Minibinder design against a Burkholderiales DUF3168 protein

The target was a DUF3168 domain-containing protein from Burkholderiales, possibly one domain of a longer chain. Its site combined a helix with neighbouring strands, offering hydrophobic side chains, polar groups and exposed backbone.

Target sequence: MIEAIQARLRATVPALKLVGDAVGFQSAAERTPTVMPACYVITLGEKPSPNSLGNILIQQVQASIGVILVMRNLGDATGAKAQASIEALRGQVKDQIFGWVPKAGCEPLERGDSNLLAFRDGCVWWQDIYVTSFYDRSKQ

Starting binder, a 70-residue minibinder: SLEDQLFESMVSMLKWQGLSDEDARKASRDAVELVRKYPRKEAHRIFSEKYPSVNPDVVFIVLFSAKGMQ

This is the structural model for those sequences.
Amino acid sequence: MIEAIQARLRATVPALKLVGDAVGFQSAAERTPTVMPACYVITLGEKPSPNSLGNILIQQVQASIGVILVMRNLGDATGAKAQASIEALRGQVKDQIFGWVPKAGCEPLERGDSNLLAFRDGCVWWQDIYVTSFYDRSKQ
Amino acid sequence: SLEDQLFESMVSMLKWQGLSDEDARKASRDAVELVRKYPRKEAHRIFSEKYPSVNPDVVFIVLFSAKGMQ
């Protein structure tokens, strides 16, 4: 599921110069990335609901995905307004994945919370959370 | 304040990872204390051991941003 979201963003949002995973995010958190704007798509968590149908074990699972954007010079947004602003970049990502089905059997992605994560070394780190659900069925 | 915003962001992320509001705020306060006591790598390791169900990387980017601002 994460891989599908990453691939879609690489294909459809050319403003993103890098689309990474949790390992890439860990490295970027330790050392500011040199390639920006960057996007990191990570699983924040999965929450299964208790649901037993007697003779079949099926659980609905809610998956929360963090879409983290990193870009430089938000303080200069007026002078370099264009599509490079964090608001414009968030919109381009949203246009591609909000309401999109990330994998067969998943609900379309919906919005969760949106938060500033950091302002550091002249860079802004912003997270938009997206949520989907799917059913998980015992193979037994 | 910016510090308050960053703390609330950390709480929000933990809630989306499955913690209750109360547990998310407790874990956030614990993480702040760890960063005061330990270098980043040690604080990250200790937090991960105490809260194995959460992704610590998003939390620690917020913490080191806040620490750098004093």

The binder's first helix lay along the target's strands around Asp113 to Leu117, and its fourth helix met the target's Phe25, Ala29 and Trp125. Every structure and binding outcome here was predicted, and none was measured.

Each step mutated the reference, the best design up to that point, which was initially the starting binder. Mutated residues always belong to the binder, and the partners they touched belong to the target.

Step 1. Leu6 to Phe and Ser12 to Ala in the first helix were combined with Val58 to Glu in the fourth. Leu6 had packed against the target's Leu116 and Leu117, Ser12 had hydrogen-bonded to Asp113 and Asn115, and Val58 had touched Phe25. The variant showed reduced predicted binding. It had no reliable placement, perhaps because it gave up a hydrogen-bonding hydroxyl and put a charge beside an aromatic ring.

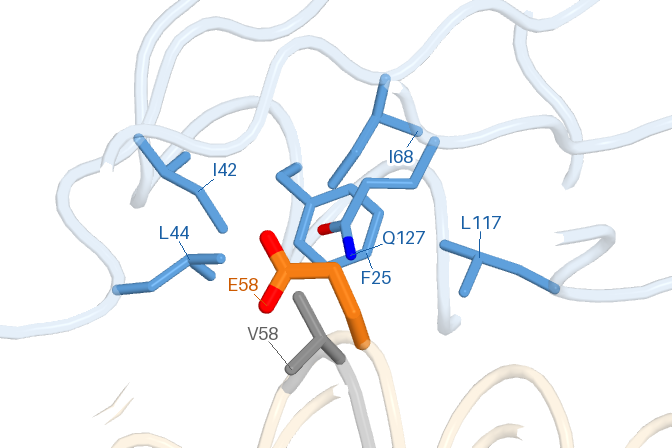
Val58 to Glu, laid onto the earlier pose near the target's Phe25 and Leu44, with the old side chain gray, the new one orange and target residues blue. Dashes in these pictures mark polar contacts in a single prediction; the text follows the consensus of the predictions, so the two can differ.

Step 2. Gln5, which grazed the target's Leu116, was changed to Asp, and Val58, against Phe25, to Trp. The pair left the binder's predicted hold looser than the reference's. The binding position became uncertain. Tryptophan may have been too large for the space, and aspartate is a poor partner for leucine.

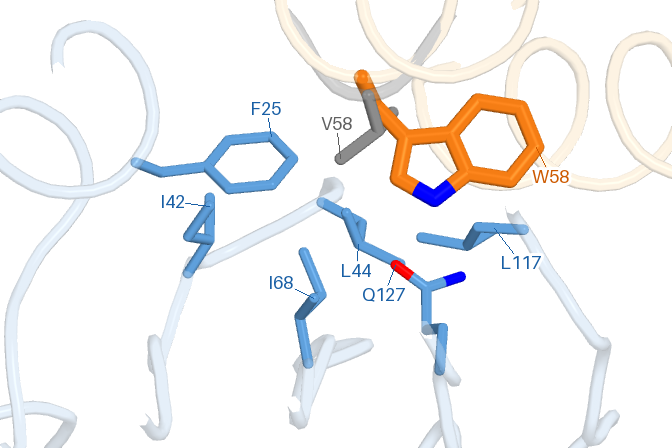
Val58 to Trp, with the target's Phe25, Ile42 and Leu44.

Step 3. The mutations were Gln5 to Leu, Ser9 to Asp and Ser65 to Gln. Gln5 had brushed the target's Leu116, Ser9 had touched Asn115 and hydrogen-bonded to the Leu116 backbone, and Ser65 had rested on Ala118. Predicted binding was impaired, with no dependable arrangement of the complex. Aspartate ordinarily cannot donate a hydrogen bond as serine can, and glutamine needs more room, so either may have contributed.

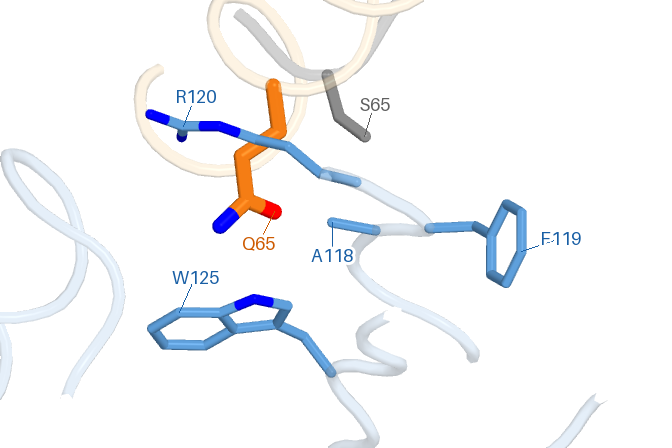
Ser65 to Gln, laid onto the earlier pose beside the target's Ala118, Phe119 and Arg120.

Step 4. Arg40 to Lys, in the third helix, accompanied Val58 to Ala. Arg40 had hydrogen-bonded to the backbone of the target's Ala29 while lying near the like-charged Arg120, and Val58 had packed on Phe25. With both in place, predicted affinity fell and the docking was uncertain. Lysine retained the possible repulsion, while alanine offered less surface for packing.

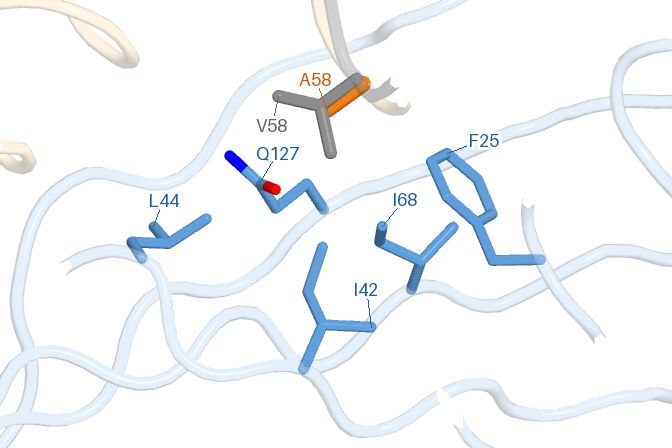
Val58 to Ala, with the target's Phe25, Leu44 and Ile68.

Step 5. Leu6, against the target's Leu116 and Leu117, became Tyr, and Ile61, against Phe25, Ala29 and Trp125, became Met. This variant showed weaker binding in the prediction, and no trustworthy complex emerged. Both positions may have depended on shape, since tyrosine is bulkier than leucine and methionine lacks isoleucine's branch.

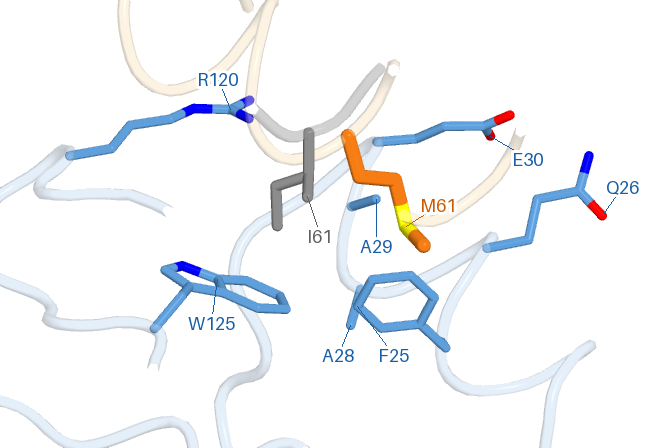
Ile61 to Met, laid onto the earlier pose near the target's Phe25, Ala29 and Trp125.

Step 6. Ser9 to His was paired with Ile61 to Val. The serine had bonded to the backbone of the target's Leu116, and the isoleucine had sat among Phe25, Ala29 and Trp125. The mutations loosened the modelled hold, leaving the binder's position unresolved. A ring may have fitted poorly against the strand, or the shorter valine may have left a gap.

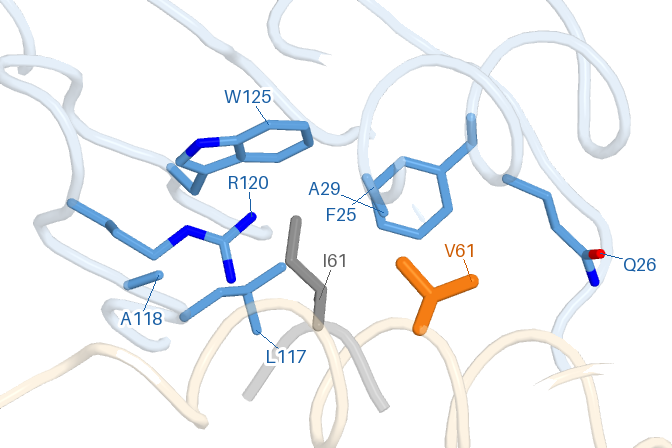
Ile61 to Val, with the target's Phe25, Ala29 and Trp125.

Step 7. Ser9, beside the target's Asn115 and Leu116, was changed to Thr, and Val58, on Phe25, to Ala. Binding was predicted to be impaired, and the binder could not be placed with confidence. Threonine kept the hydroxyl but added a branch. Ala58 had also appeared in step 4, making lost packing a plausible shared cause, though it was never tested alone.

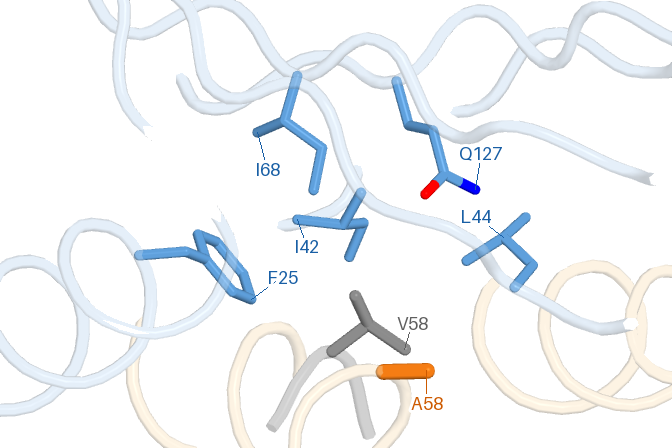
Val58 to Ala, laid onto the earlier pose near the target's Phe25 and Leu44.

Step 8. Ser9 to Asn was combined with Gly68 to Asp in the fourth helix. Ser9 had touched the target's Asn115 and bonded to the Leu116 backbone, while Gly68 had no steady partner. Predicted affinity rose sharply, and this variant became the reference. Asn9 packed against and hydrogen-bonded to the target's Asn115. Asp68 packed on Ala118, bonded to the Phe119 backbone and formed a salt bridge with Arg120, plausibly anchoring that end of the helix. The pose also shifted: the binder's Leu2 reached Leu116 and its Trp16 reached Glu46 and Lys47, while its Ser12 lost Asn115 and its Met13 stopped packing on Leu117 and Gln127. The gain could not be assigned to either mutation alone.

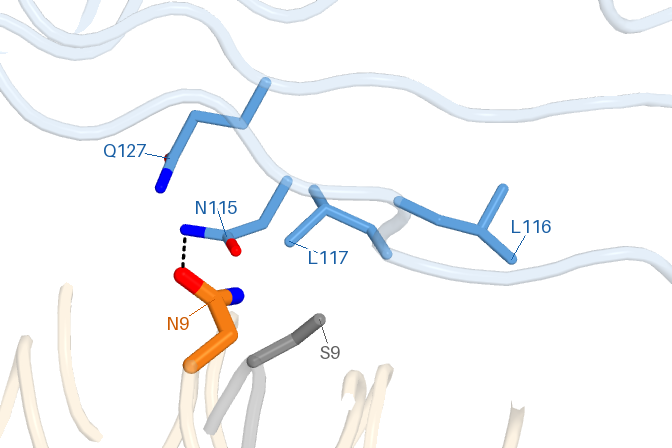
Ser9 to Asn, with the target's Asn115, Leu116 and Leu117.

Step 9. Asn9, bonded to the target's Asn115, became His, and Val58, which now packed on Leu44, became Glu. The variant showed greatly reduced predicted binding and had no well-defined pose. Histidine may not have reproduced the amide's hydrogen-bond geometry, and glutamate again put a charge at a hydrophobic contact.

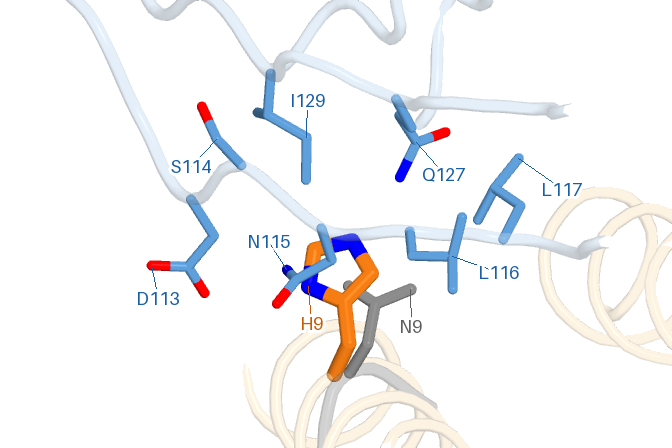
Asn9 to His, laid onto the earlier pose near the target's Asp113, Asn115 and Leu116.

Step 10. Asn9 to Ala and Val58 to Ala shortened the side chains facing the target's Asn115 and Leu44, respectively. They left the computed hold far looser, without a credible placement. A methyl group cannot replace an amide's hydrogen bonding and fills less space than valine, so both contacts probably suffered.

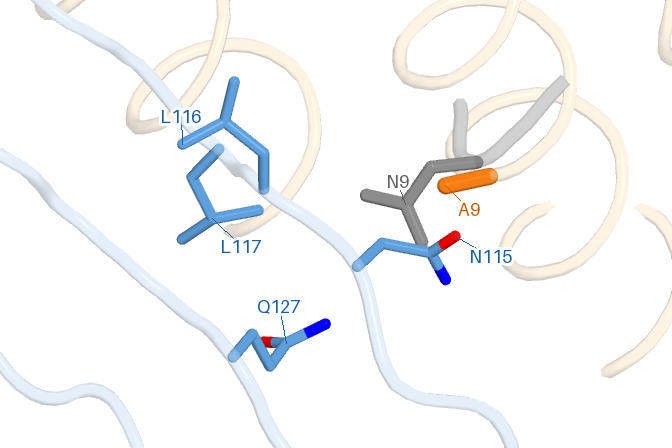
Asn9 to Ala, laid onto the earlier pose beside the target's Asn115 and Leu116.

Step 11. Phe60 to Pro, Ile61 to Ser and Asp68 to Ser all lay in the fourth helix. Phe60 had covered the target's Phe25, Gln26 and Ala29, and Ile61 had met Phe25, Ile68 and Leu117. Asp68 had engaged Ala118, Phe119 and Arg120. Predicted binding was severely impaired, and the complex was poorly defined. Proline tends to break helices, and the serines removed hydrophobic bulk and a charge, so any of these could have been responsible.

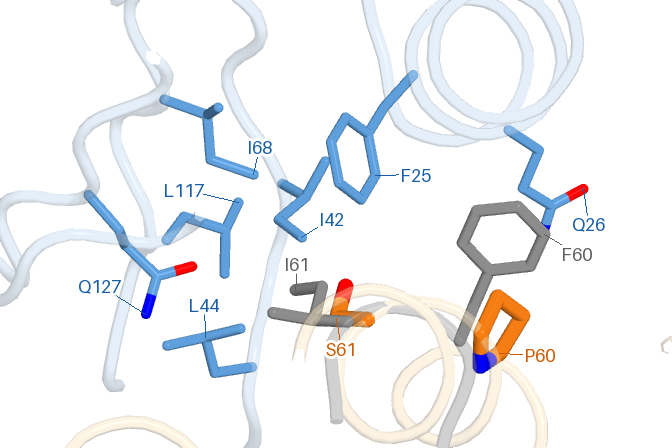
Ile61 to Ser and Phe60 to Pro, with the target's Phe25, Gln26, Ile68 and Leu117.

Step 12. The mutations were Met13 to Leu, Trp16 to Asp and Ile61 to Leu. Met13 had grazed the target's Gln127, Trp16 had spread over Gly45 to Lys47 and Gln62 to Ser64, and Ile61 had packed on Phe25, Ile68 and Leu117. Predicted affinity fell steeply, with no reliable binding position. Asp16 may have been repelled by the target's nearby Asp113, and Leu61 may have fitted less well than its isomer.

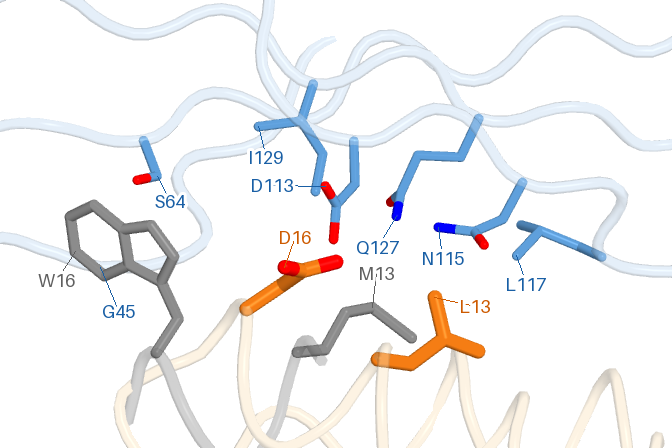
Trp16 to Asp and Met13 to Leu, with the target's Ser64, Asp113 and Gln127.

Step 13. Met13 to Gln and Trp16 to Arg came with Arg40 to Ser. Met13 had only skimmed the target's Gln127, Trp16 had covered the stretches around Glu46 and Ser64, and Arg40 had lain against Glu30. The variant showed improved predicted binding and became the reference. Gln13 hydrogen-bonded to Gln127, Arg16 formed a salt bridge with Asp113 and packed on Ile129, and Ser40 had no steady contact. The binder's Leu2 moved from Leu116 to Phe119, and its Asn9 traded the bond to Asn115 for one to the Leu116 backbone. Better polar pairing probably helped, and the contrast with Asp16 suggested that charge mattered here.

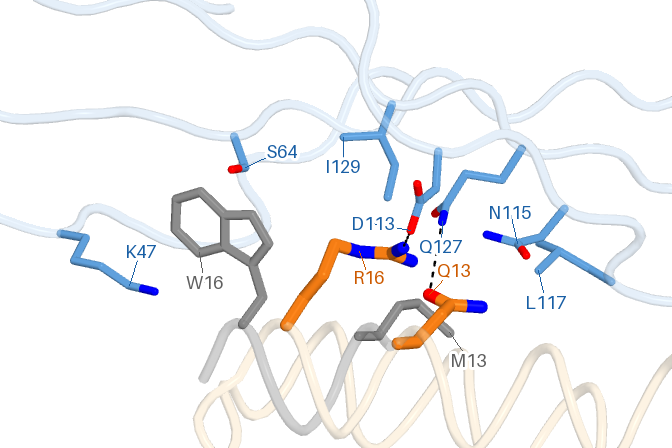
Trp16 to Arg and Met13 to Gln, with the target's Asp113, Gln127 and Ile129.

Step 14. Gln5, at the edge of the target's Leu116, became Arg, and Asp57, against Ile42 at the start of the fourth helix, became Asn. The pair tightened the predicted hold and was carried into the reference. Arg5 packed on Leu116, presumably through its long aliphatic stem. Asn57 kept the Ile42 contact and bonded to the Thr43 backbone, perhaps because an amide can donate a hydrogen bond where a carboxylate cannot. The binder's Arg16 also gained a bond to the target's Ser64.

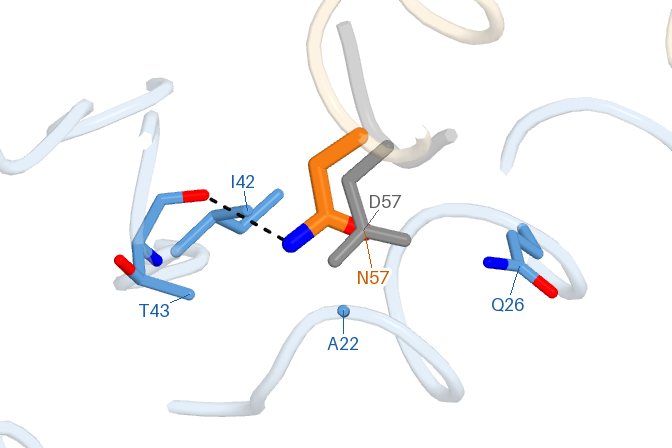
Asp57 to Asn, with the target's Ile42 and Thr43.

Step 15. Phe60 to Ile was paired with Phe64 to Trp. Phe60 had lain on the target's Phe25, Gln26 and Ala29. Phe64 had nestled among Phe25, Ala29, Leu117, Ala118, Arg120 and Trp125, its backbone bonded to Arg120. Modelled binding was strongly impaired. Ile60 lost Ala29, and Trp64 lost Phe25 while gaining a bond to the Ala29 backbone. The binder's Leu2 and Leu6 also lost Phe119 and Leu117, respectively, suggesting that the altered packing had disturbed the first helix too.

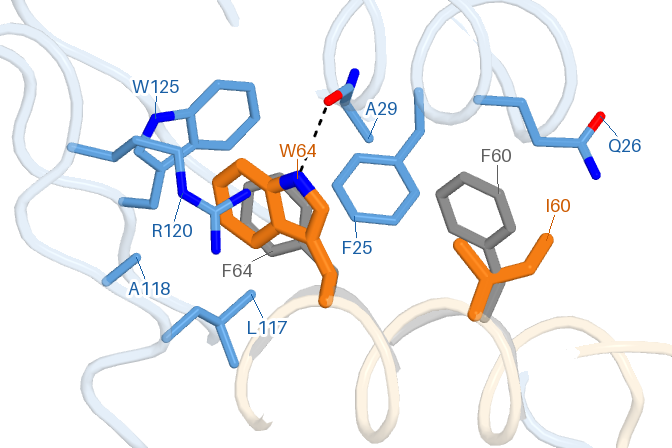
Phe64 to Trp and Phe60 to Ile, with the target's Phe25, Ala29 and Trp125.

Step 16. Phe64, in the pocket around the target's Phe25, Leu117 and Trp125, became Asp, and Lys67, which brushed Arg120, became Glu. With these mutations, expected affinity dropped sharply and no convincing pose remained. Although both acids could in principle pair with Arg120, replacing a well-packed ring with a charge probably cost much more.

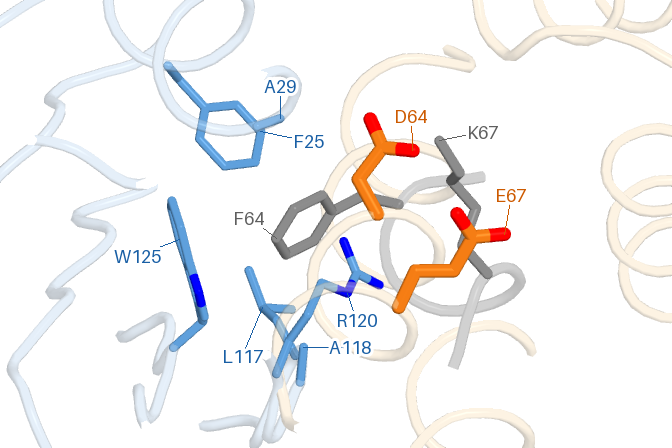
Phe64 to Asp and Lys67 to Glu, laid onto the earlier pose near the target's Phe25, Arg120 and Trp125.

Step 17. Arg5, packed on the target's Leu116, was changed to Met, and Gln13, bonded to Gln127, to Tyr. The variant showed essentially unchanged predicted binding, so the reference was kept. Tyr13 bonded to Gln127 and Asn115 and packed on Asn115, Leu117 and Ile129. However, Met5 only grazed Leu116, and the binder's Arg16 lost its bond to Ser64. The gains and losses may have cancelled.

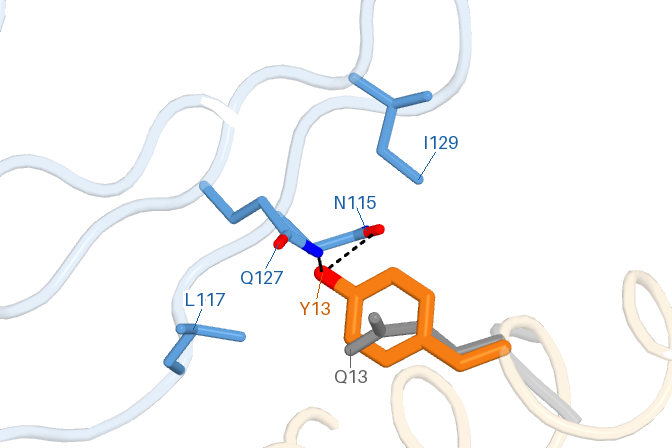
Gln13 to Tyr, with the target's Asn115, Leu117, Gln127 and Ile129.

Step 18. Leu6 to Arg was combined with Asn57 to Leu. Leu6 had packed on the target's Leu116 and Leu117, while Asn57 had touched Ile42 and bonded to the Thr43 backbone. The mutations left the predicted hold much looser. Arg6 kept Leu116 but exchanged packing on Leu117 for a backbone bond, and came close to the like-charged Arg120. Leu57 touched Ala22 and Ile42 without bonding to Thr43. The binder's Leu2 lost Phe119, and its Asn9 and Arg16 lost their bonds to Leu116 and Ser64. Repulsion and lost hydrogen bonds probably both contributed.

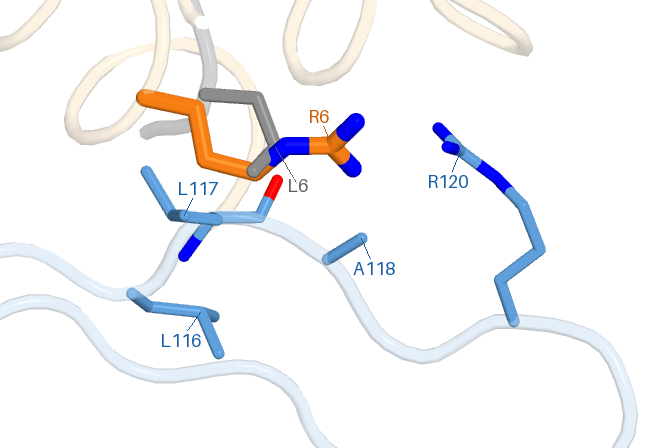
Leu6 to Arg, with the target's Leu116, Leu117 and Arg120.

The best design overall came from step 14. It had a confidently modelled interface and was predicted to bind far better than the start. It carried Gln5 to Arg, Ser9 to Asn, Met13 to Gln, Trp16 to Arg, Arg40 to Ser, Asp57 to Asn and Gly68 to Asp.

Final sequence: SLEDRLFENMVSQLKRQGLSDEDARKASRDAVELVRKYPSKEAHRIFSEKYPSVNPNVVFIVLFSAKDMQ

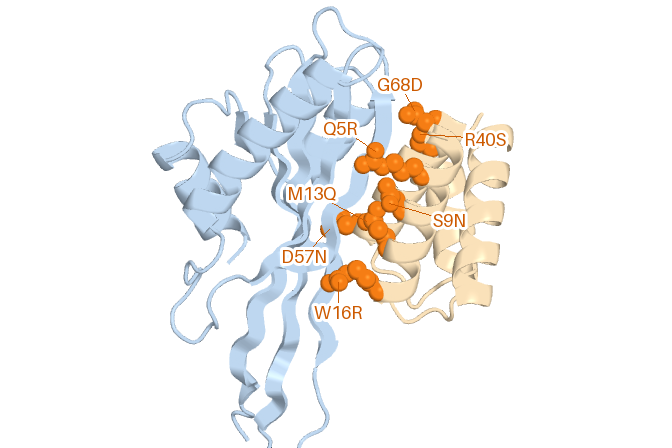
The whole final complex, with the target pale blue, the binder pale orange and side chains that differ from the start as orange spheres.

Because mutations always came in groups, the preferences at single positions remain inferences. The predictions favored a hydrophobic core on the binder's fourth helix, with Phe60, Ile61 and Phe64 around the target's Phe25 and Val58 on its Leu44. Polar residues flanked this core: the binder's Asn57 bonded to the target's Thr43 backbone, and its Asp68 paired with Arg120.

On the first helix, the predictions favored Leu6 against the target's Leu116 and Leu117, and a small amide at position 9 for the neighbouring backbone. Position 13 suited a hydrogen-bonding partner for the target's Gln127, either Gln or, alongside Met5, Tyr. Arginine served at position 5 against the target's Leu116, and at position 16 against its Ile129 and Ser64, although the salt bridge to Asp113 was not among the final contacts.

The predictions disfavored variants that resized or charged the core, put proline in the fourth helix, or placed aromatic residues at position 6. They also argued against an acid near the target's Asp113 or an arginine at position 6 near its Arg120.